User: The target is a putative outer membrane protein from Shewanella, and the starting binder is a nanobody. Residues are numbered sequentially along each chain as shown, not by an antibody scheme.
Target sequence: MKKLSIVALAVLSLTASAYASAETDRVGAYVGGQIGAFSADVEGDSESGQSYGAYGGYNFNEWFGLEGTIYLTNDFVDNEYASVNAASFSVAPKFTLVLNDTFSLYGKIGLASVAVVTDTFIRDVDYQGFGLTVGAGVNAAVTDKLNIRLGYDFTSAELDSDDFGAQDIDMDLSNVTLGMHYQF
Starting nanobody, the first parent sequence: QVQLVESGGGSVQAGGSLRLSCAASGNVSSIAGMGWFRQAPGKEREGVAALNTENGSTYYADSVKGRFTVSLDNAKNTVYLQMNSLKPEDTALYYCAADLSPSYRRNIFDAGDYYWGQGTQVTVSA

Here is the predicted structure of the unmutated complex.
Amino acid sequence: MKKLSIVALAVLSLTASAYASAETDRVGAYVGGQIGAFSADVEGDSESGQSYGAYGGYNFNEWFGLEGTIYLTNDFVDNEYASVNAASFSVAPKFTLVLNDTFSLYGKIGLASVAVVTDTFIRDVDYQGFGLTVGAGVNAAVTDKLNIRLGYDFTSAELDSDDFGAQDIDMDLSNVTLGMHYQF
Amino acid sequence: QVQLVESGGGSVQAGGSLRLSCAASGNVSSIAGMGWFRQAPGKEREGVAALNTENGSTYYADSVKGRFTVSLDNAKNTVYLQMNSLKPEDTALYYCAADLSPSYRRNIFDAGDYYWGQGTQVTVSA
């Protein structure tokens, strides 16, 4: 099973590197891009798609920073008469545990603004709202300035529409991301 | 539930006019938009005209713009399609469709899941 072998090698690489000493300097600003596997859940129904976005922030010290993230999705619902896509913008405090010169773990918790666009022949319905977002992941410093990371973000949002009579909907957004950023 | 009944189809010579009607019944308060679609033999069903019943906005496919007019009679819950300057290319089975308000759909992922009428035939001879 090729996928299991790759995951096992990745896990072994991470554990072997955890004992390396010395700190990497991650203080300061950073900016990068990400792609991801996206999933949205409404009332137990879910749809999956792809996401792409950007993130950046400022690490005030080795363990604490502030990060902003924006991502867009493909049309993760796309049928003969309609398409649905989403966008998210979030700001989150980020907490980092440095493991060695290469690897660190991070967690973040913050607020997200979420928009969902439904585009149909008869009419469009847009939803907007806010939610709580949490995230966690693993960062690898490939060079002194270049970082790659694997992350998971979860957002629970309440969305409403300006449509007359529309009810608020509760939507859970999941995003498994692969990112790359430059540390200034 | 919403039920739609089309009427007004028939045969006409090129350059003529027809007026289609679509009467909605049942839970009509759940309707947020209504539209007309058509399907010619061997072709996919295509959108022709639409009306947002909440704000009155209309949309027309390029092939019918300037010739067709969609309108709504709120008192009768009936949408009309006035078809002028008909061409043989307009020959098709015309369907009425209703779009429900989001609060009456199961969830956001059901976008584009319209209620459909049975269709009414329009035939335009050269």
């Amino acid at each position: 099973m090729k996928k299991l072998s790759i995951v096992a090698l990745a896990v072994l690489s991470l554990t072997a590197s955890a004992y390396a000493s010395a700190e990497t300097d991650r203080v300061g600003a950073y900016v990068g891009g990400q792609i991801g596997a996206f999933s949205a859940d409404v009332e137990g129904d879910s749809e999956s798609g792809q996401s792409y976005g950007a993130y950046g922030g400022y690490n005030f010290n080795e363990w604490f920073g502030l990060e902003g993230t924006i991502y867009l999705t493909n049309d993760f619902v796309d049928n003969e008469y309609a398409s649905v896509n989403a966008a998210s913008f979030s700001v989150a405090p980020k907490f980092t545990l440095v493991l060695n010169d290469t690897f660190s773990l991070y967690g973040k918790i913050g607020l997200a603004s979420v928009a969902v666009v439904t585009d149909t022949f008869i009419r469009d319905v847009d939803y907007q709202g806010f939610g709580l977002t949490v995230g966690a992941g693993v960062n690898a410093a490939v060079t002194d300035k270049l970082n790659i990371r694997l992350g998971y973000d979860f957002t629970s949002a309440e969305l409403d529409s300006d449509d007359f009579g529309a009810q608020d909907i509760d939507m859970d957004l999941s995003n498994v991301t692969l990112g790359m950023h430059y540390q200034f | 539930q919403v039920q739609l009944v089309e009427s007004g189809g028939g045969s006409v010579q090129a350059g003529g006019s027809l007026r289609l009607s679509c009467a909605a019944s049942g839970n009509v308060s759940s309707i947020a938009g209504m539209g007309w679609f058509r399907q010619a033999p061997g072709k996919e069903r295509e959108g022709v005209a639409a009306l947002n019943t909440e704000n009155g906005s209309t949309y027309y496919a390029d092939s019918v713009k300037g010739r067709f007019t969609v309108s709504l009679d709120n008192a009768k819950n009936t949408v009309y399609l006035q078809m002028n300057s008909l061409k043989p290319e307009d020959t098709a089975l015309y369907y009425c469709a209703a779009d429900l308000s989001p609060s009456y759909r199961r969830n956001i992922f059901d976008a584009g899941d319209y209620y459909w009428g049975q269709g009414t035939q329009v035939t335009v001879s050269a």
Structures and outcomes alike come from computation; no experiment has tested any of them. The first mutant changes three CDR3 residues of the binder: Arg105→Met, Asn107→Ile and Tyr114→Trp. How does it fare?

Expert: It is predicted to bind far worse, so the parent sequence stays. In the parent, binder Asn107 hydrogen-bonds to target Asp45, Tyr114 packs on Tyr81 and Ile122 while its side chain hydrogen-bonds to the backbone of Phe121 and Ile122, and Arg105 sits near the like-charged Arg123. The mutant has no reliably modelled pose, so its new contacts can't be read. One likely factor is that isoleucine cannot replace asparagine's hydrogen bond to Asp45, but the three mutations can't be separated.

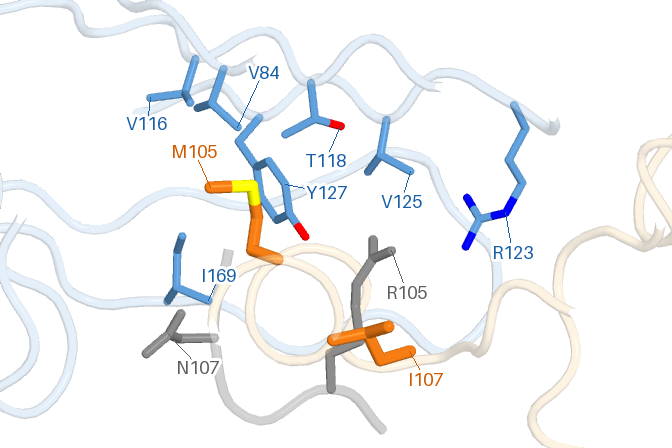
Arg105→Met and Asn107→Ile in the binder, old side chains gray and new ones orange, near target residues (blue) including Arg123, Val125 and Tyr127. Throughout, dashed lines are the polar contacts of just the one model drawn; the discussion ignores those that don't recur across predictions.

User: What does Tyr104→Val, also in CDR3, do to the starting sequence?

Expert: Computed binding goes up, and Val104 is carried forward into a new parent sequence. Neither the tyrosine nor the valine makes a steady contact with the target, so the contacts don't explain the gain. An indirect effect on the loop is possible, but nothing here shows it.

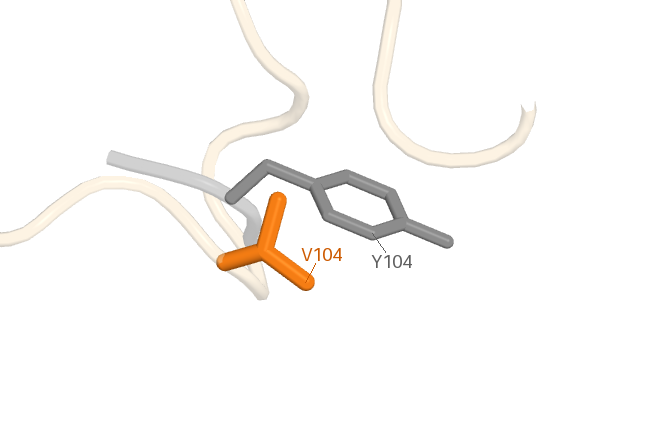
Tyr104→Val in the binder, with no target residue close enough to be drawn.

User: With Val104 in place, consider Ser103→Glu together with Arg105→Tyr.

Expert: This pair is expected to reduce affinity, and the parent is kept. Ser103 packs on target Ala166 and Gln167, whereas Glu103 finds no steady partner. Tyr105 does gain packing on Gln167, and leaves behind the like-charge approach of Arg105 to Arg123, yet that doesn't rescue the mutant. Glutamate's negative charge may suit this spot poorly, since the same target loop carries Asp163 and Asp168.

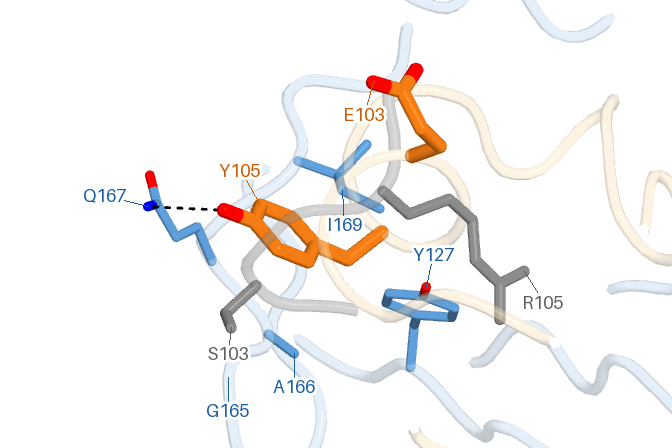
Ser103→Glu and Arg105→Tyr in the binder, near target Gly165, Ala166 and Gln167.

User: Phe109 is a large aromatic residue in CDR3. What if it alone becomes leucine, Phe109→Leu?

Expert: Predicted affinity falls, so Phe109 remains in the parent sequence. The phenylalanine packs along target residues Ala40 to Val42 and Asp45 to Glu47, and also on Phe76 and Val77. Leu109 keeps the first two groups but loses Phe76 and Val77, probably because it is smaller. Elsewhere, Pro102 no longer packs on Val125, and Tyr114 loses a hydrogen bond to Thr120.

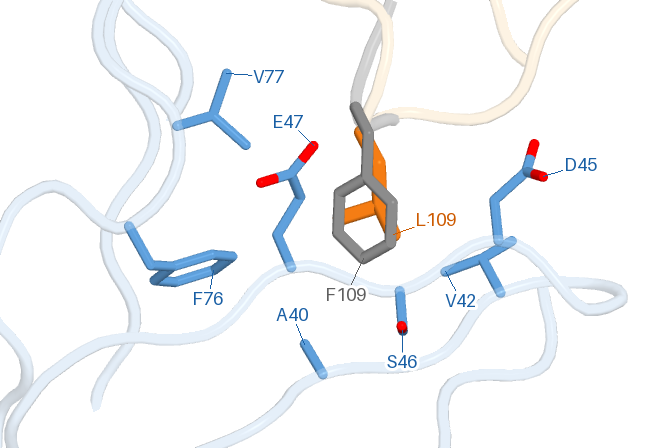
Phe109→Leu in the binder, near target Ala40, Val42, Phe76 and Val77.

User: Now the same Phe109→Leu, but joined by two more CDR3 mutations, Ser103→Arg and Tyr114→Phe.

Expert: Together the three are predicted to improve binding, and all are carried forward. Arg103 packs on target Phe164 and its side chain hydrogen-bonds to that residue's backbone, where Ser103 packed on Ala166 and Gln167. Phe114 gives up the tyrosine's hydrogen bonds but packs on Tyr81, Thr120 and Ile122. Leu109 still misses Val77, though it holds Phe76. Because Phe109→Leu alone is predicted to be harmful, the gain presumably depends on its partners; which of them matters more is not resolved.

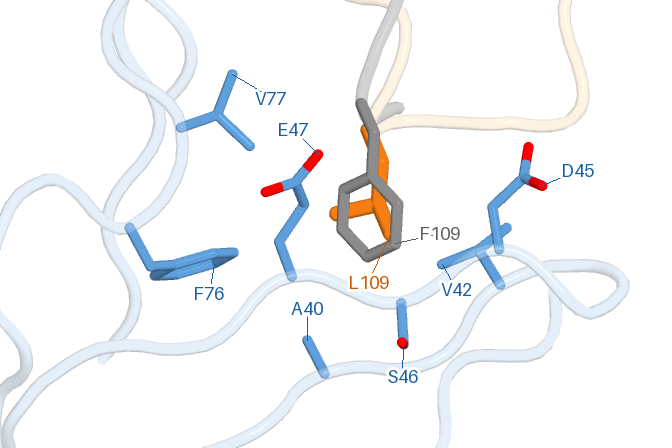
Phe109→Leu in the binder, shown in the triple mutant, near target Asp45, Glu47 and Phe76.

User: In this new parent, Pro102 of CDR3 packs on target Val125, Tyr127, Ser161 and Phe164. What about Pro102→Lys?

Expert: The mutation is predicted to impair binding severely, and proline is retained. Lys102 only grazes Phe164 through Gln167 and gives up Val125, Tyr127 and Ser161. Its neighbor Arg103 also stops packing on Phe164. A likely reason is that a charged side chain is a poor substitute for proline against a largely nonpolar, aromatic patch.

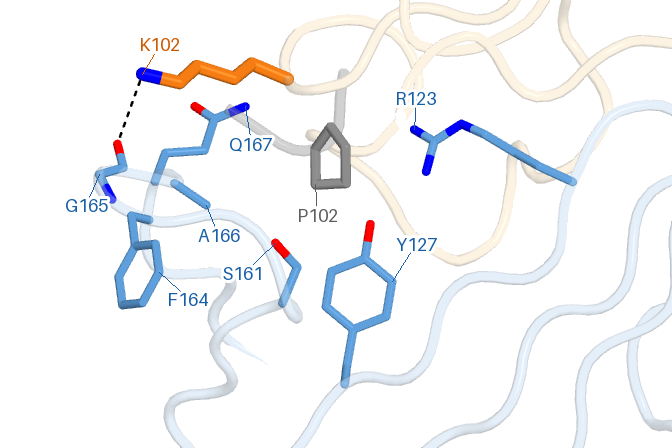
Pro102→Lys in the binder, near target Tyr127, Ser161 and Phe164.

User: Next, three CDR3 mutations at once: Asp99→Glu, Arg106→Tyr and Phe114→Tyr.

Expert: Computed binding goes down sharply, leaving the parent unchanged. On paper there are gains: Glu99 adds a hydrogen bond to target Thr120 and packing on Arg123, and Tyr114 hydrogen-bonds to the backbone of Phe121. Against that, Phe37 loses Ile122, Glu54 loses Phe164, and Pro102 loses Ser161. Residue 106 makes only light contact either way. These changes don't clearly account for so large a drop, nor do they show which mutation causes it.

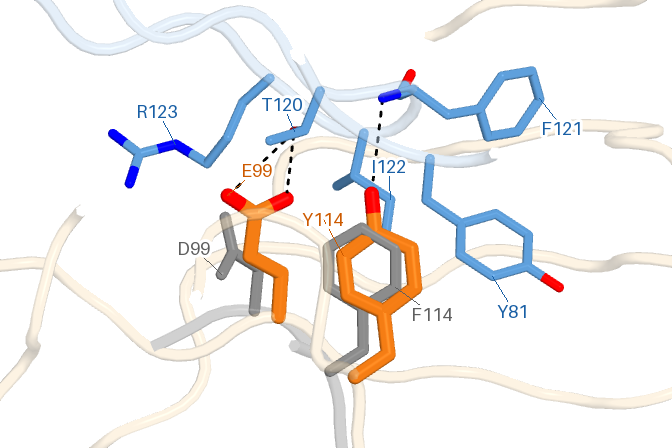
Asp99→Glu and Phe114→Tyr in the binder, near target Tyr81, Thr120, Ile122 and Arg123.

User: How about Arg103→Trp with Arg106→Tyr, replacing two CDR3 arginines with aromatic residues?

Expert: The mutant is expected to bind far worse, so both arginines stay. Trp103 packs on target Phe164, Ala166 and Gln167, a broader contact than before, but the hydrogen bond from Arg103 to the backbone of Phe164 is gone. Tyr106 still touches Val42, Glu43 and Ile169 lightly, without reaching Asp168. Losing two positive charges near acidic Glu43 and Asp168 may contribute; the pair doesn't reveal each mutation's share.

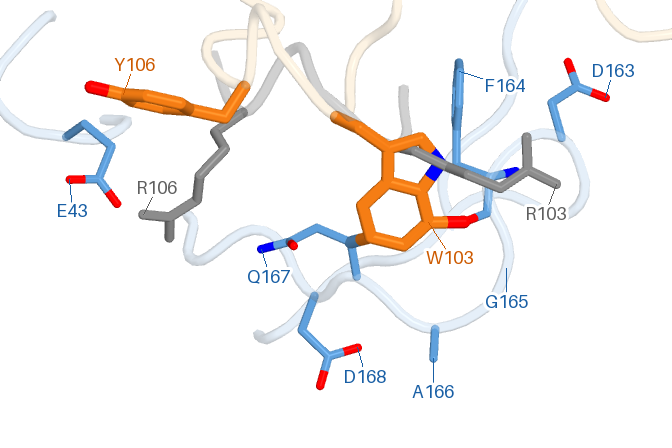
Arg103→Trp and Arg106→Tyr in the binder, near target Glu43, Phe164, Gln167 and Asp168.

User: Ser101, also in CDR3, lies beside target Phe164 with only slight contact. Does Ser101→Gly matter?

Expert: It does in the prediction: affinity is computed to fall, and serine is kept. Gly101 itself still makes only slight contact, with Arg123 and Phe164. The visible losses are at its neighbors, where Arg103 no longer packs on Phe164 and Leu109 no longer packs on Phe76. Glycine's extra flexibility may leave the loop less well held.

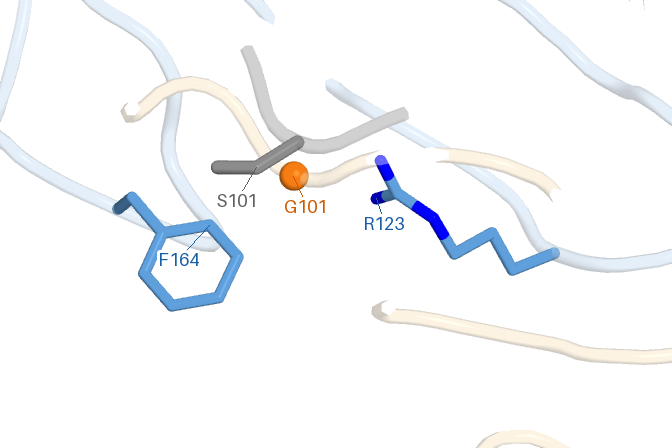
Ser101→Gly in the binder, near target Arg123 and Phe164.

User: Try Met34→Val in CDR1 with Asp110→His in CDR3.

Expert: This pair is predicted to bind better, and both mutations join the parent sequence. Asp110 sits close to target Asp45, an unfavorable meeting of like charges; His110 hydrogen-bonds to Asp45 instead. Leu109 also gains packing on Asp41. Residue 34 touches Ile122 only lightly before and after. Removing the charge clash is the likelier source of the gain, though neither mutation is tested alone.

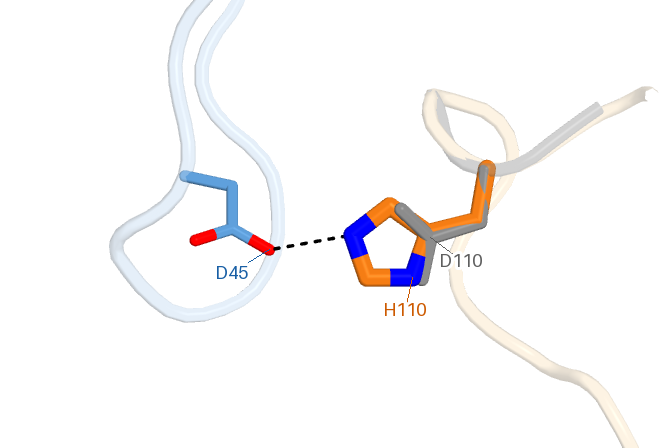
Asp110→His in the binder, near target Asp45.

User: From that parent, take Ala32→Gly in CDR1 plus Asp99→Glu and Asp113→Glu in CDR3.

Expert: Predicted affinity is about level with the parent, which therefore stays as it is. Gly32 swaps packing on target Arg123 and Phe164 for a backbone hydrogen bond to Arg123. Glu99 hydrogen-bonds to Thr120, and Glu54 forms a salt bridge with Arg123. In exchange, Phe37 loses Ile122, Pro102 loses Tyr127, and Arg106 loses its hydrogen bond to the backbone of Gln167. Residue 113 has no steady contact either way. Gains and losses seem to offset each other.

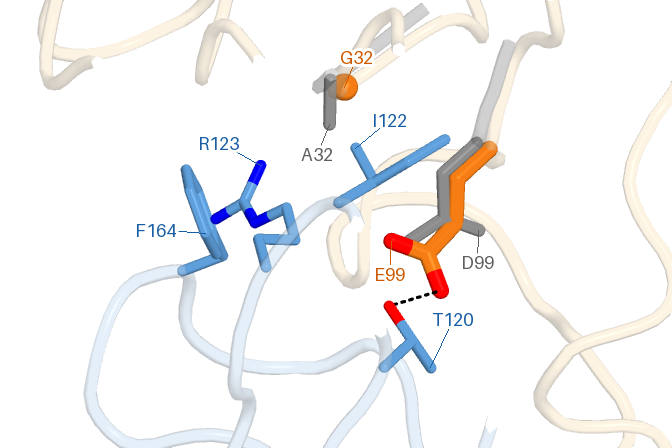
Ala32→Gly and Asp99→Glu in the binder, near target Thr120, Ile122, Arg123 and Phe164.

User: What if two CDR1 glycines are filled, Gly33→Asp and Gly35→Leu, alongside His110→Arg in CDR3?

Expert: Binding is predicted to be worse, despite some attractive new contacts. Asp33 forms a salt bridge with target Arg123, Leu35 packs on Phe121, and Arg110 forms salt bridges with Asp45 and Glu47. Meanwhile Ala32 loses Arg123, Phe37 loses Ile122, and Ala50 loses Phe121. Added bulk at the glycines may disturb this packing. The parent is kept.

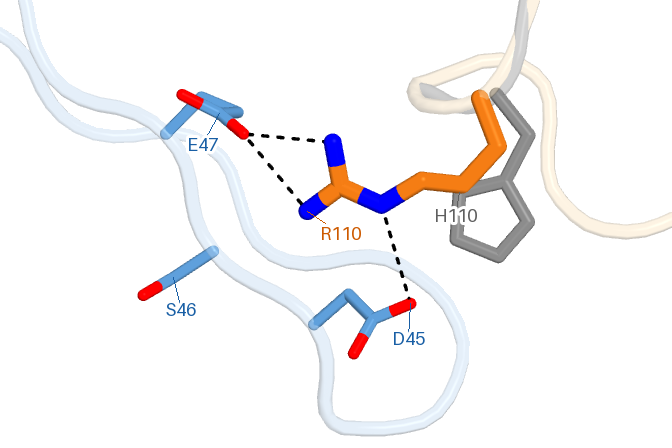
His110→Arg in the binder, near target Asp45, Ser46 and Glu47.

User: Consider Gly35→Lys in CDR1 with Asn107→Arg in CDR3.

Expert: Computed binding drops by a large margin, and the parent stands. Asn107 is well placed there: its side chain hydrogen-bonds to target Asp45 and to the backbone of Val42, on which it also packs. Gly35 lightly touches Ile122. The mutant yields no dependable pose, so its contacts are unknown. Two long, charged side chains replacing small ones may simply not fit, but their effects can't be divided.

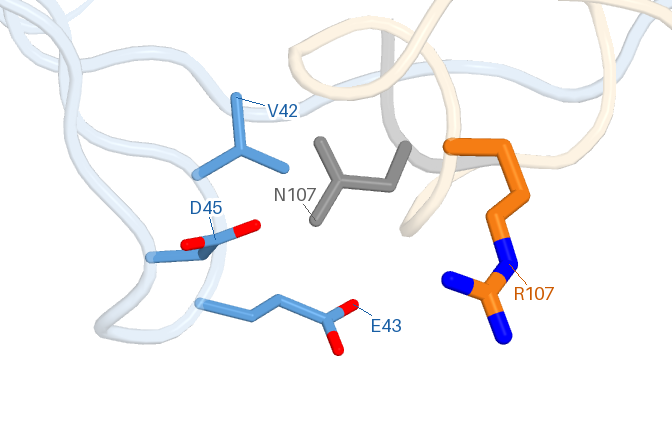
Asn107→Arg in the binder, near target Val42, Glu43 and Asp45.

User: Would swapping acid lengths help, with Glu54→Asp in CDR2 and Asp99→Glu in CDR3?

Expert: The swap is expected to reduce affinity, so neither mutation is adopted. Asp54 trades packing on target Phe164 for a salt bridge with Arg123. Glu99 hydrogen-bonds to Thr120 and to the backbone of Arg123 while still packing on Ile122, but Leu109 loses Phe76. The new polar contacts may not repay the lost packing.

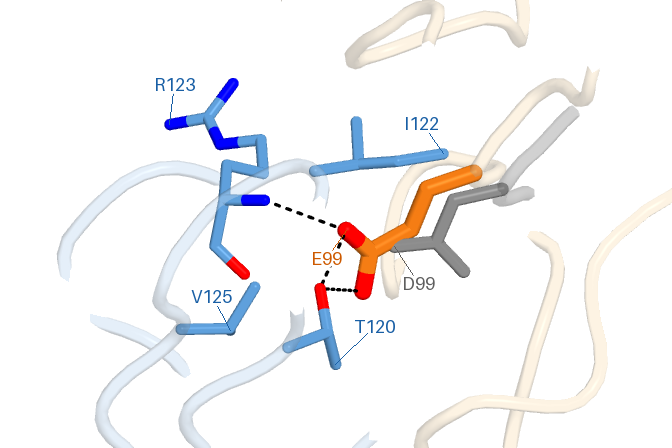
Asp99→Glu in the binder, near target Thr120, Ile122, Arg123 and Val125.

User: Now Gly33→Arg in CDR1, Ala50→Tyr in CDR2 and Ile108→Glu in CDR3.

Expert: This mutant is predicted to bind much worse, and the parent is unchanged. In the parent, Ile108 packs on target Tyr127, Ile169 and Met171, Ala50 packs on Phe121 and Ile122, and Gly33 touches Ile122 and Arg123. No trustworthy pose emerges for the mutant. Putting a charged glutamate against a nonpolar patch is a plausible cause, but the other two mutations could contribute.

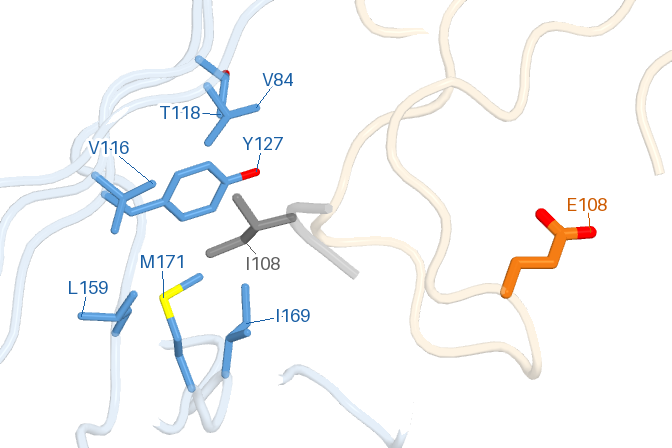
Ile108→Glu in the binder, near target Tyr127, Ile169 and Met171.

User: What does Asp99→Glu do entirely by itself?

Expert: Predicted affinity falls, and Asp99 stays. The longer Glu99 gains hydrogen bonds to target Thr120 and the backbone of Arg123, and Glu54 gains a salt bridge with Arg123. Yet Leu109 loses its packing on Ala40, Asp41 and Phe76. The extra length may shift the loop enough to cost those contacts.

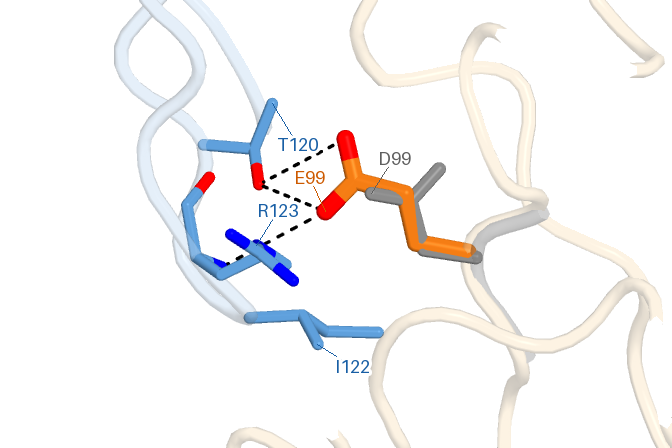
Asp99→Glu in the binder, near target Thr120, Ile122 and Arg123.

User: And Tyr59→Asp in CDR2 with Arg106→His in CDR3?

Expert: The pair is predicted to impair binding, so the parent is retained. Tyr59 packs on target Phe121, while Asp59 has no steady contact. Arg106 hydrogen-bonds to the backbone of Gln167 and Asp168 and packs on Ile169; His106 packs on Glu43 instead. Arg103 also loses Phe164. Replacing an aromatic residue with a small charged one probably wastes the Phe121 contact, though the share of each mutation is unclear.

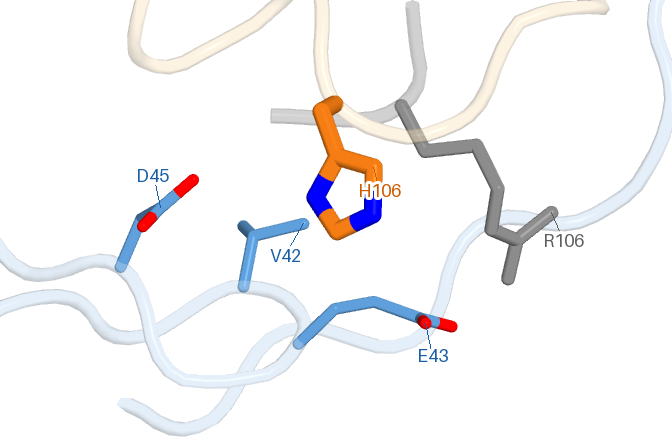
Arg106→His in the binder, near target Val42, Glu43 and Asp45.

User: Which sequence is best overall, and what does this target want from a binder?

Expert: The best is the parent carrying Met34→Val, Ser103→Arg, Tyr104→Val, Phe109→Leu, Asp110→His and Tyr114→Phe, predicted to bind far better than the starting nanobody.
Final sequence: QVQLVESGGGSVQAGGSLRLSCAASGNVSSIAGVGWFRQAPGKEREGVAALNTENGSTYYADSVKGRFTVSLDNAKNTVYLQMNSLKPEDTALYYCAADLSPRVRRNILHAGDFYWGQGTQVTVSA

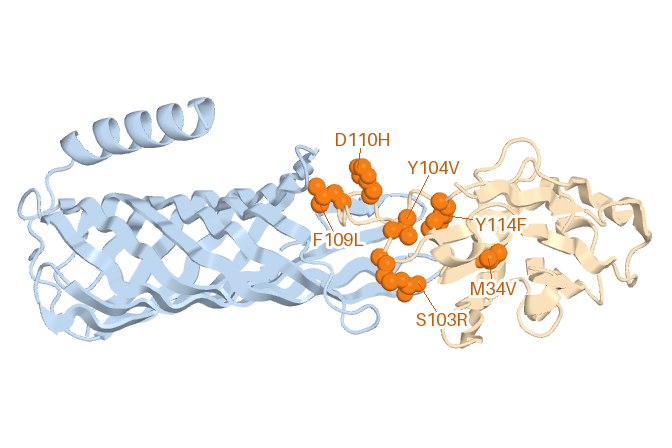
The whole final complex, target pale blue and binder pale orange, with the side chains that differ from the start as orange spheres.

User: What general lessons follow?

Expert: The predictions favor a CDR3 that combines nonpolar packing with a few well-placed polar contacts. Pro102 and Ile108 should stay nonpolar against the surface around Tyr127; lysine at 102 is predicted to be very costly, and glutamate at 108 appears only in a failing combination. Position 109 needs a nonpolar side chain, but leucine's value depends on context: it is unfavorable alone and acceptable with Arg103 and Phe114.

Near Asp45, the predictions favor a side chain that can hydrogen-bond without adding negative charge. Asn107 and His110 do this, while more charge is no sure gain, as the Arg110 combination suggests. Arginine seems to suit 103 and 106, beside the loop from Phe164 to Asp168, though every replacement there came with other mutations. Asp99 is better left alone: glutamate gains hydrogen bonds but never improves the prediction. Small residues at 33 and 35, and Tyr59 on Phe121, also look worth keeping, with the same caution about combined mutations.

Above all, avoid counting new hydrogen bonds or salt bridges as progress if they cost established packing.